Engineer: What is the target?

Analyst: A eukaryotic stress-response A/B barrel domain-containing protein, possibly just one domain of it. The site is mostly helical, with a short stretch of strand alongside. Everything said here about structures and binding comes from computation, not measurement.

Engineer: The target sequence is: MAIRHVVMFQFVETATATQRQAVRDGLRALKARIPEIKAIQCNHDAGLQPTGNFDFCATVDFESINDYKVYQTHADHQQLIAEAIKPILKARAAVQFELE

The starting nanobody is: QVQLQESGGGLVQPGGSLRLSCAASGRTDRISAMSWFRQAPGKEREFVATAIVAASLRFYADSVQGRFTVSRDNAKNTVYLQMNSLKPEDTAVYYCAIYRYESDDDLKVYWGQGTQVTVSS

In silico complex, binder last:
């Protein structure tokens, strides 16, 4: 049963461009490390609205719920969260849904 | 648009060390990550290590954790792989890979030609 994970981040105002870039670059690099990731897309908000949008979005696809759980607890994913995401995170929203 | 020059491969005894280098030239702006992969005969290419350019983050395959170290020289656009405590199972062609943004939505990978590492007594 295929799963899509969608997560959005709002970053603190003091987050530097380099810190924001590290989130994108780190997430994209997980594709090569974590074979359970079947597809990943992520980027900064495109700035099409003046206010109200989150700063960043990632979508990650898995072939099964178990593969999602492997990703969720994977040491490299947890390292990215601890070192790149958490230090600049203001808000987070997420959903996982079945793909068919 | 990006040219990669790999070096440092060779024949080494078990327990020995090698240092691989990969120098990037051409369009070296907007590089996201610099990585190493390897391919043994009859096997699929497998991930070895990655250095994230915008951070101190480094990722390693479980099979090389604690033995291999990836590092970068920003001034030379060069990524290194220090390989210690080498085993016969590390025998492979090692490939450099550079991930570069062609645009914000287009991350392209560039591959080197590979360098042979042979671990044999």
């Amino acid at each position: 049963m295929a799963i899509r994970h969608v997560v959005m981040f709002q970053f603190v105002e003091t987050a530097t461009a380099t810190q924001r870039q590290a989130v994108r670059d780190g997430l994209r690099a997980l594709k090569a490390r974590i074979p359970e990731i079947k597809a990943i897309q992520c980027n900064h908000d495109a700035g099409l609205q003046p206010t109200g949008n989150f700063d960043f979005c990632a979508t990650v696809d898995f072939e099964s719920i178990n593969d999602y759980k492997v990703y969720q607890t994977h040491a490299d994913h947890q390292q990215l969260i601890a070192e790149a995401i958490k230090p600049i995170l203001k808000a987070r929203a997420a959903v996982q849904f079945e793909l068919e | 648009q990006v040219q990669l020059q790999e070096s440092g491969g060779g024949l080494v005894q078990p327990g020995g060390s090698l240092r691989l280098s990969c120098a990037a030239s051409g369009r070296t702006d907007r590089i996201s990550a610099m990585s190493w992969f390897r391919q043994a005969p009859g096997k699929e290419r497998e991930f070895v290590a990655t250095a994230i350019v915008a951070a101190s983050l480094r990722f390693y395959a479980d099979s090389v954790q604690g033995r291999f170290t990836v590092s970068r020289d920003n001034a030379k656009n060069t990524v290194y792989l220090q390989m210690n405590s080498l085993k016969p199972e590390d025998t492979a062609v090692y490939y450099c890979a550079i991930y570069r943004y062609e645009s914000d939505d287009d991350l392209k990978v560039y591959w080197g030609q590979g360098t042979q590492v042979t671990v044999s007594s």

Numbering runs sequentially along each chain. How do they meet?

Analyst: The binder's CDR2 lies against the helices, with F59 on target A29, L30 and D76. Framework residues F47, Y60 and D62 engage target R33, while CDR3 reaches target R24, D25, R28 and N43. Each step modifies the best binder so far, the reference.

Engineer: What happens with I52T, R58T and Y101I?

Analyst: Together they are computed to be unfavorable. In the reference, I52 touches target D25, R58 grazes Q79, and Y101 hydrogen-bonds to R24, D25 and R28. Isoleucine cannot supply those side-chain bonds, but the variant has no reliable pose and the causes cannot be separated.

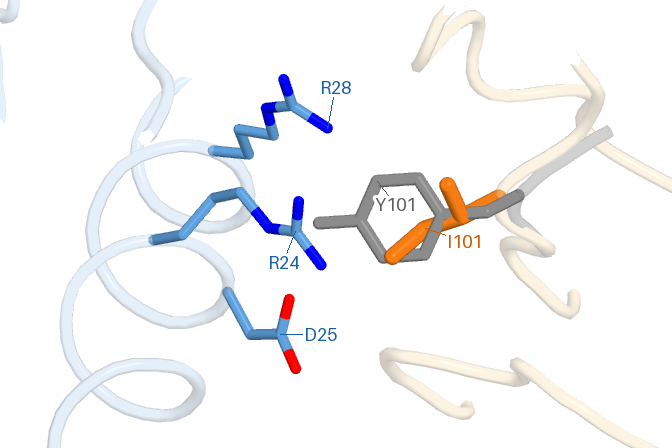
Y101I overlaid on the reference pose near target R24, D25 and R28, with the old side chain gray, the new orange and target residues blue. Here and below, any dashes link polar atoms that lie close in one sampled model; the discussion ignores those that don't recur across predictions.

Engineer: And A33Y, M34G and L57M?

Analyst: This set is predicted to be beneficial and becomes the reference. Where alanine made no lasting contact, binder Y33 rests on target R28 and A29 and hydrogen-bonds to the R28 backbone. M57 exchanges target Q79 for L80, and position 34 stays off the interface. The tyrosine plausibly fills unused space, though its contribution is not isolated.

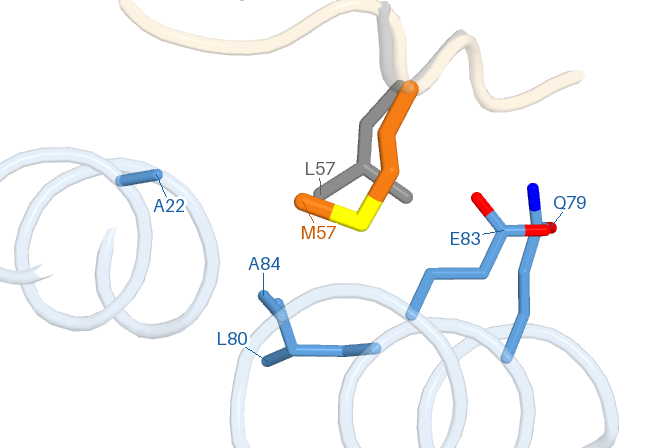
L57M beside target Q79, L80 and E83.

Engineer: What about A54F?

Analyst: It is predicted to be strongly deleterious. A54 fits against target Q21 and A22, and with phenylalanine no dependable pose emerges. There is probably too little room for a ring.

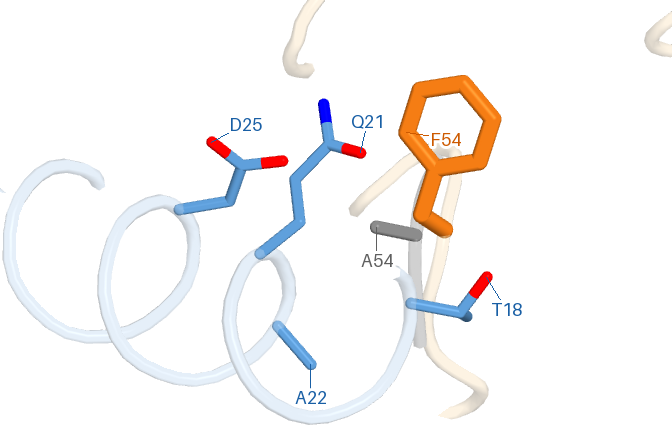
A54F near target Q21 and A22.

Engineer: How do I52F, F59L and Y101I fare?

Analyst: They are computed to be highly unfavorable, leaving the pose uncertain. Three contact points change at once: I52 on target A29, F59 on A29, L30 and D76, and Y101 on R24, D25 and R28. Any could be responsible.

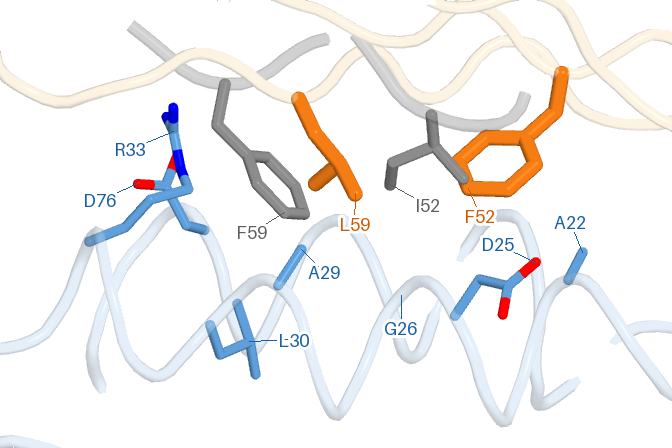
F59L and I52F around target D25, A29, L30 and D76.

Engineer: What does L107E do?

Analyst: The replacement is computed to be highly favorable and is carried forward. Leucine only leaned against target R28. Glutamate keeps that contact and adds a salt bridge, so matching the arginine's charge likely explains the gain.

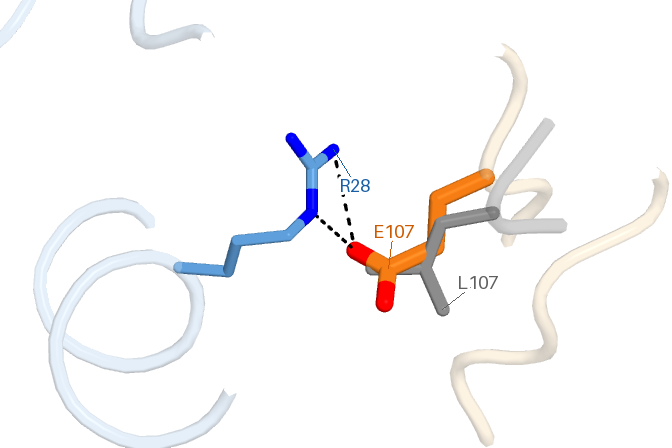
L107E next to target R28.

Engineer: And A54S, M57L and Y101E together?

Analyst: The combination is predicted to be deleterious. S54 trades packing on target Q21 and A22 for a hydrogen bond to D25, while L57 keeps methionine's partners. E101 forms a salt bridge with target R24 but gives up tyrosine's contacts with R28 and D25. The new polar links may not repay the lost packing.

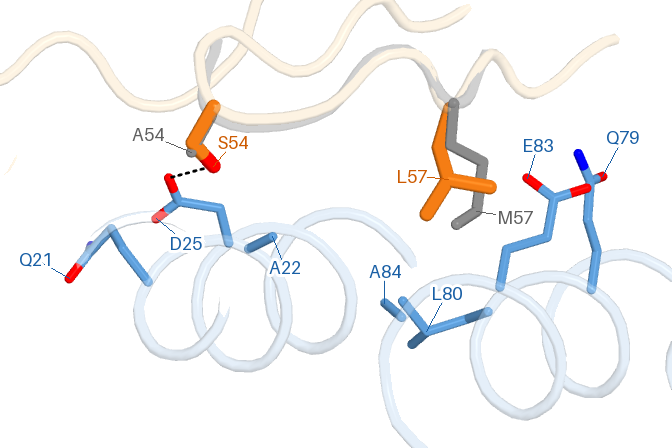
M57L and A54S with target Q21, A22, D25, Q79 and L80.

Engineer: What comes of A55S?

Analyst: It is computed to be unfavorable. Both side chains only brush target A22, and binder M57 even regains contact with target E83, so the contacts leave this unexplained.

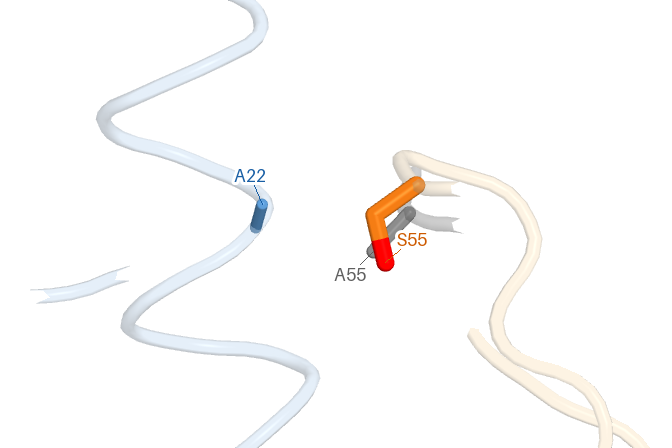
A55S near target A22.

Engineer: And D105T?

Analyst: That is predicted to be neutral, so the reference stands. Aspartate's hydrogen bond to target N43 gives way to a glancing contact, suggesting that the bond contributes little.

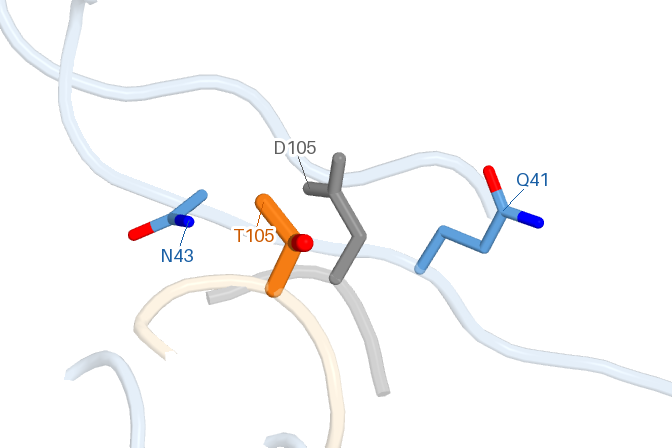
D105T beside target Q41 and N43.

Engineer: How about Y33D?

Analyst: Y33D is predicted to be severely deleterious, and no trustworthy pose remains. The tyrosine covered target R28 and A29 and bonded to the R28 backbone. Aspartate is presumably too short to do the same, and is costly to bury, even near an arginine.

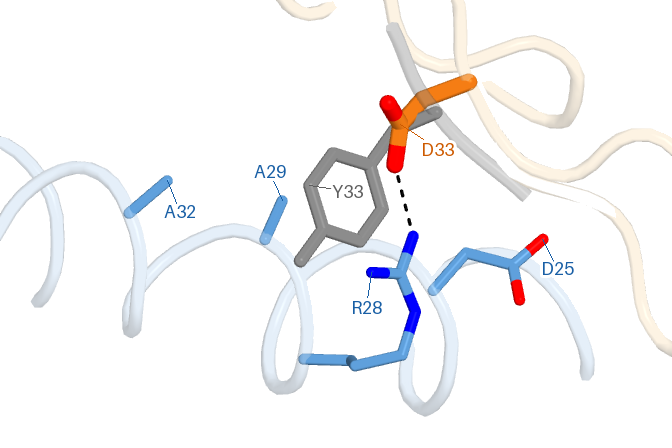
Y33D facing target R28 and A29.

Engineer: What is the effect of I52M?

Analyst: It is computed to be very unfavorable. Isoleucine sits on target D25 and A29. Methionine leaves A29 for A22, D25 and G26, and binder A54 loses its contact with target A22. The longer chain seems to disturb its neighbor's fit.

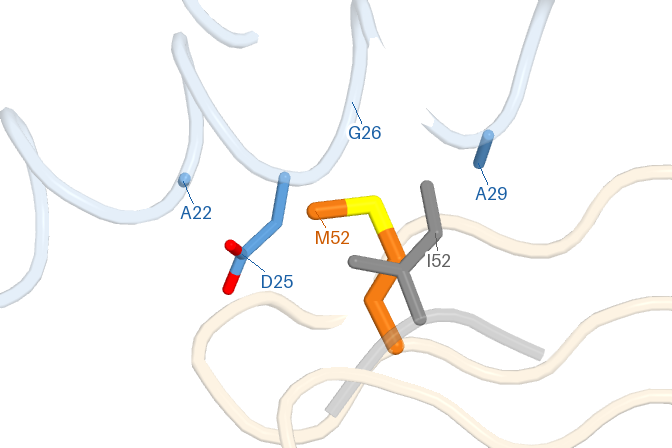
I52M along target A22, D25, G26 and A29.

Engineer: And I52V?

Analyst: Valine is predicted to be deleterious, though less so. It keeps target D25 but falls short of A29, and binder M57 loses target Q79. Both replacements forfeit A29, suggesting that isoleucine has the length and shape to span this turn of helix.

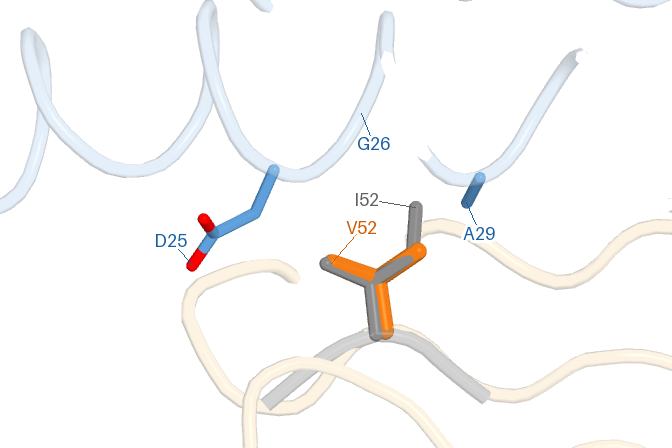
I52V near target D25 and A29.

Engineer: What about Y33F, S35H and D104N?

Analyst: The trio is computed to be strongly unfavorable. F33 still covers target R28 and A29 but lacks the hydroxyl for the backbone bond. H35 presses on target A29 and A32, where serine only skimmed A32, and binder F59 loses A29, perhaps through crowding. N104 drops aspartate's backbone hydrogen bond with target R24. No single cause can be assigned.

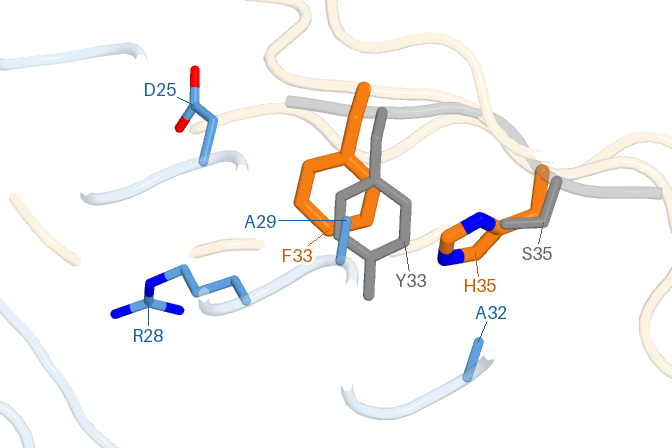
Y33F and S35H with target R28, A29 and A32.

Engineer: What does F59L do alone?

Analyst: It is predicted to be highly deleterious. The ring spans target A29, L30, R33 and D76, across two helices, and leucine yields no convincing pose. A broad, flat side chain appears to matter here, beyond simple hydrophobicity.

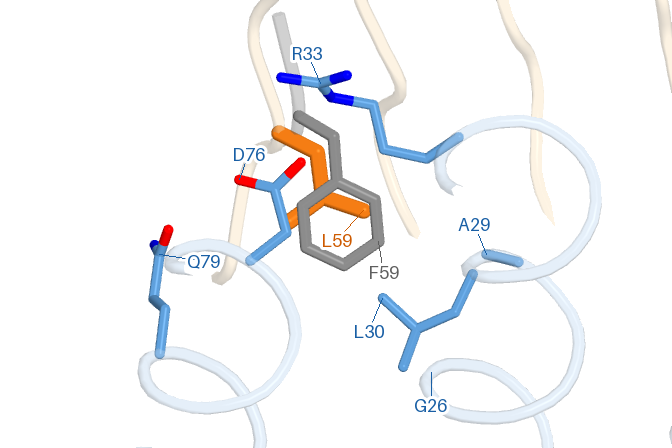
F59L among target A29, L30, R33 and D76.

Engineer: And K108E?

Analyst: This is computed to be favorable and joins the reference. Neither side chain holds a contact with the target, but neighboring contacts shift. Binder D104 gains target N43 and the H44 backbone, Y101 trades target D25 and R28 for a hydrogen bond to Q21, and D105 releases N43. The charge reversal may reposition CDR3 or better suit the target's arginines.

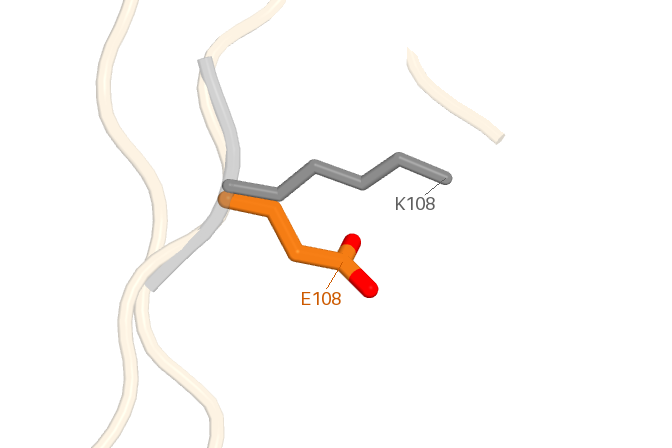
K108E, with no target residue close enough to draw.

Engineer: How does Y99V turn out?

Analyst: It is predicted to be strongly deleterious. Y99 hardly reaches target A32, and valine makes no stable contact. Yet binder D104 loses hydrogen bonds to target R24 and the H44 backbone, so the tyrosine may brace CDR3.

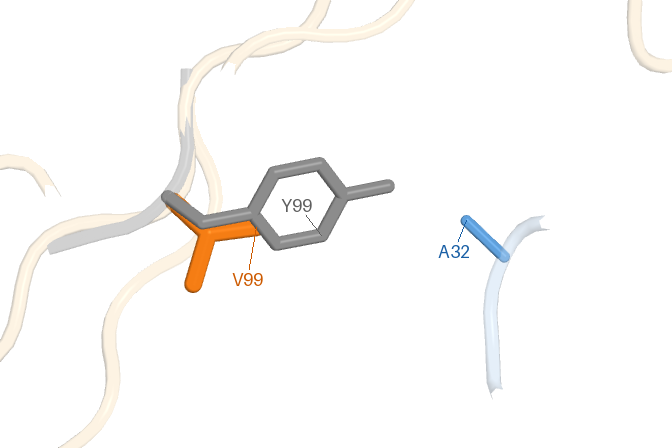
Y99V near target A32.

Engineer: And E107D?

Analyst: That replacement is computed to be unfavorable. Both acids form salt bridges with target R24 and R28, but with aspartate, binder Y101 loses its bond to target Q21, and D104 its bonds to R24 and the H44 backbone. The shorter chain perhaps pulls the loop out of position to reach the arginines.

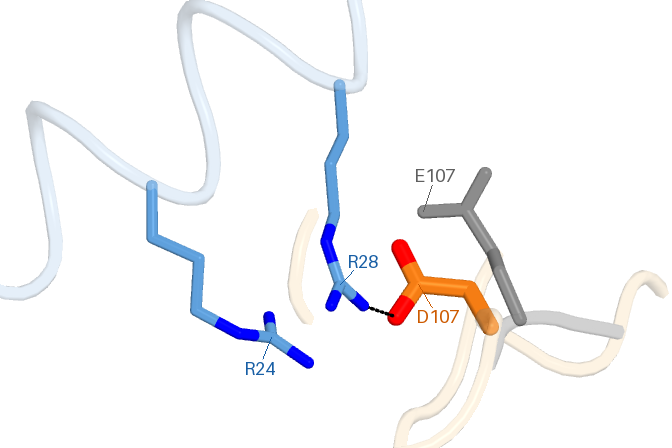
E107D with target R24 and R28.

Engineer: What about A55R, F59L and D104Y?

Analyst: They are predicted to be severely deleterious, with no credible pose. Arginine adds bulk beside target A22, and tyrosine replaces an aspartate engaging target R24, N43 and H44. F59L alone already unsettles the pose, so little can be inferred about the other two.

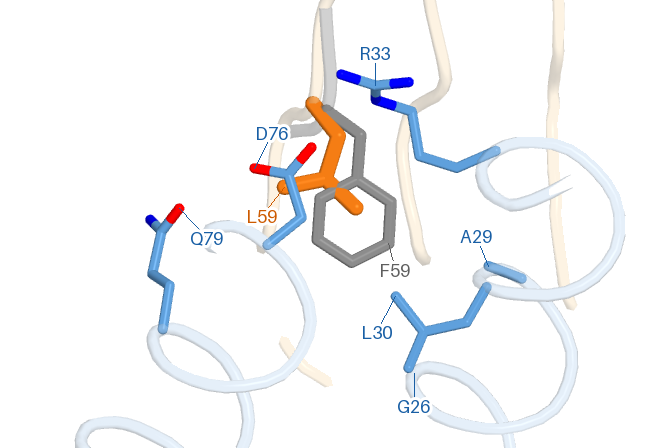
F59L overlaid on the reference pose near target A29, L30, R33 and D76.

Engineer: Which design is best overall?

Analyst: The one carrying A33Y, M34G, L57M, L107E and K108E. It is computed to be far more favorable than the start, with a confidently predicted interface.

Its sequence is: QVQLQESGGGLVQPGGSLRLSCAASGRTDRISYGSWFRQAPGKEREFVATAIVAASMRFYADSVQGRFTVSRDNAKNTVYLQMNSLKPEDTAVYYCAIYRYESDDDEEVYWGQGTQVTVSS

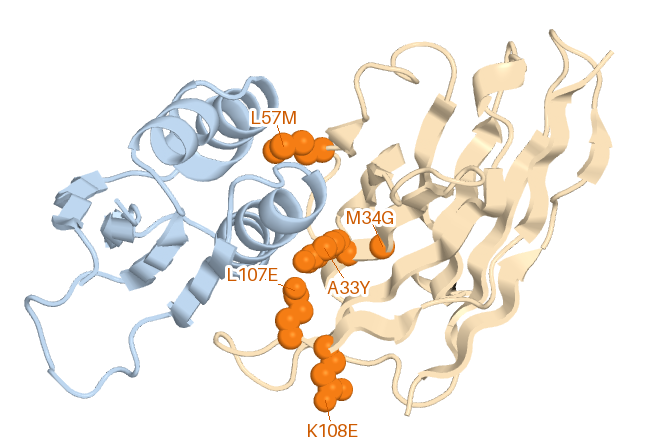
The final complex, with the target pale blue, the binder pale orange and side chains differing from the start as orange spheres.

Engineer: So what does this target want from a binder?

Analyst: The predictions favor closely fitted packing around target A29: tyrosine at binder position 33, isoleucine at 52 and phenylalanine at 59. Small alanines suit 54 and 55, near target A22. M57 on target Q79 and L80, and the framework contacts with target R33, complete that surface, though their separate contributions are untested.

In CDR3, the predictions favor glutamate at 107 to pair with target R24 and R28, glutamate at 108, and tyrosine at 99 as a likely support. Y101 and D104 carry polar contacts to target Q21, R24 and H44, but change only alongside other replacements. Position 105 appears more tolerant.

The predictions argue against bulk at 54, a longer or shorter chain at 52, losing the rings at 33, 59 or 99, and shortening the acid at 107.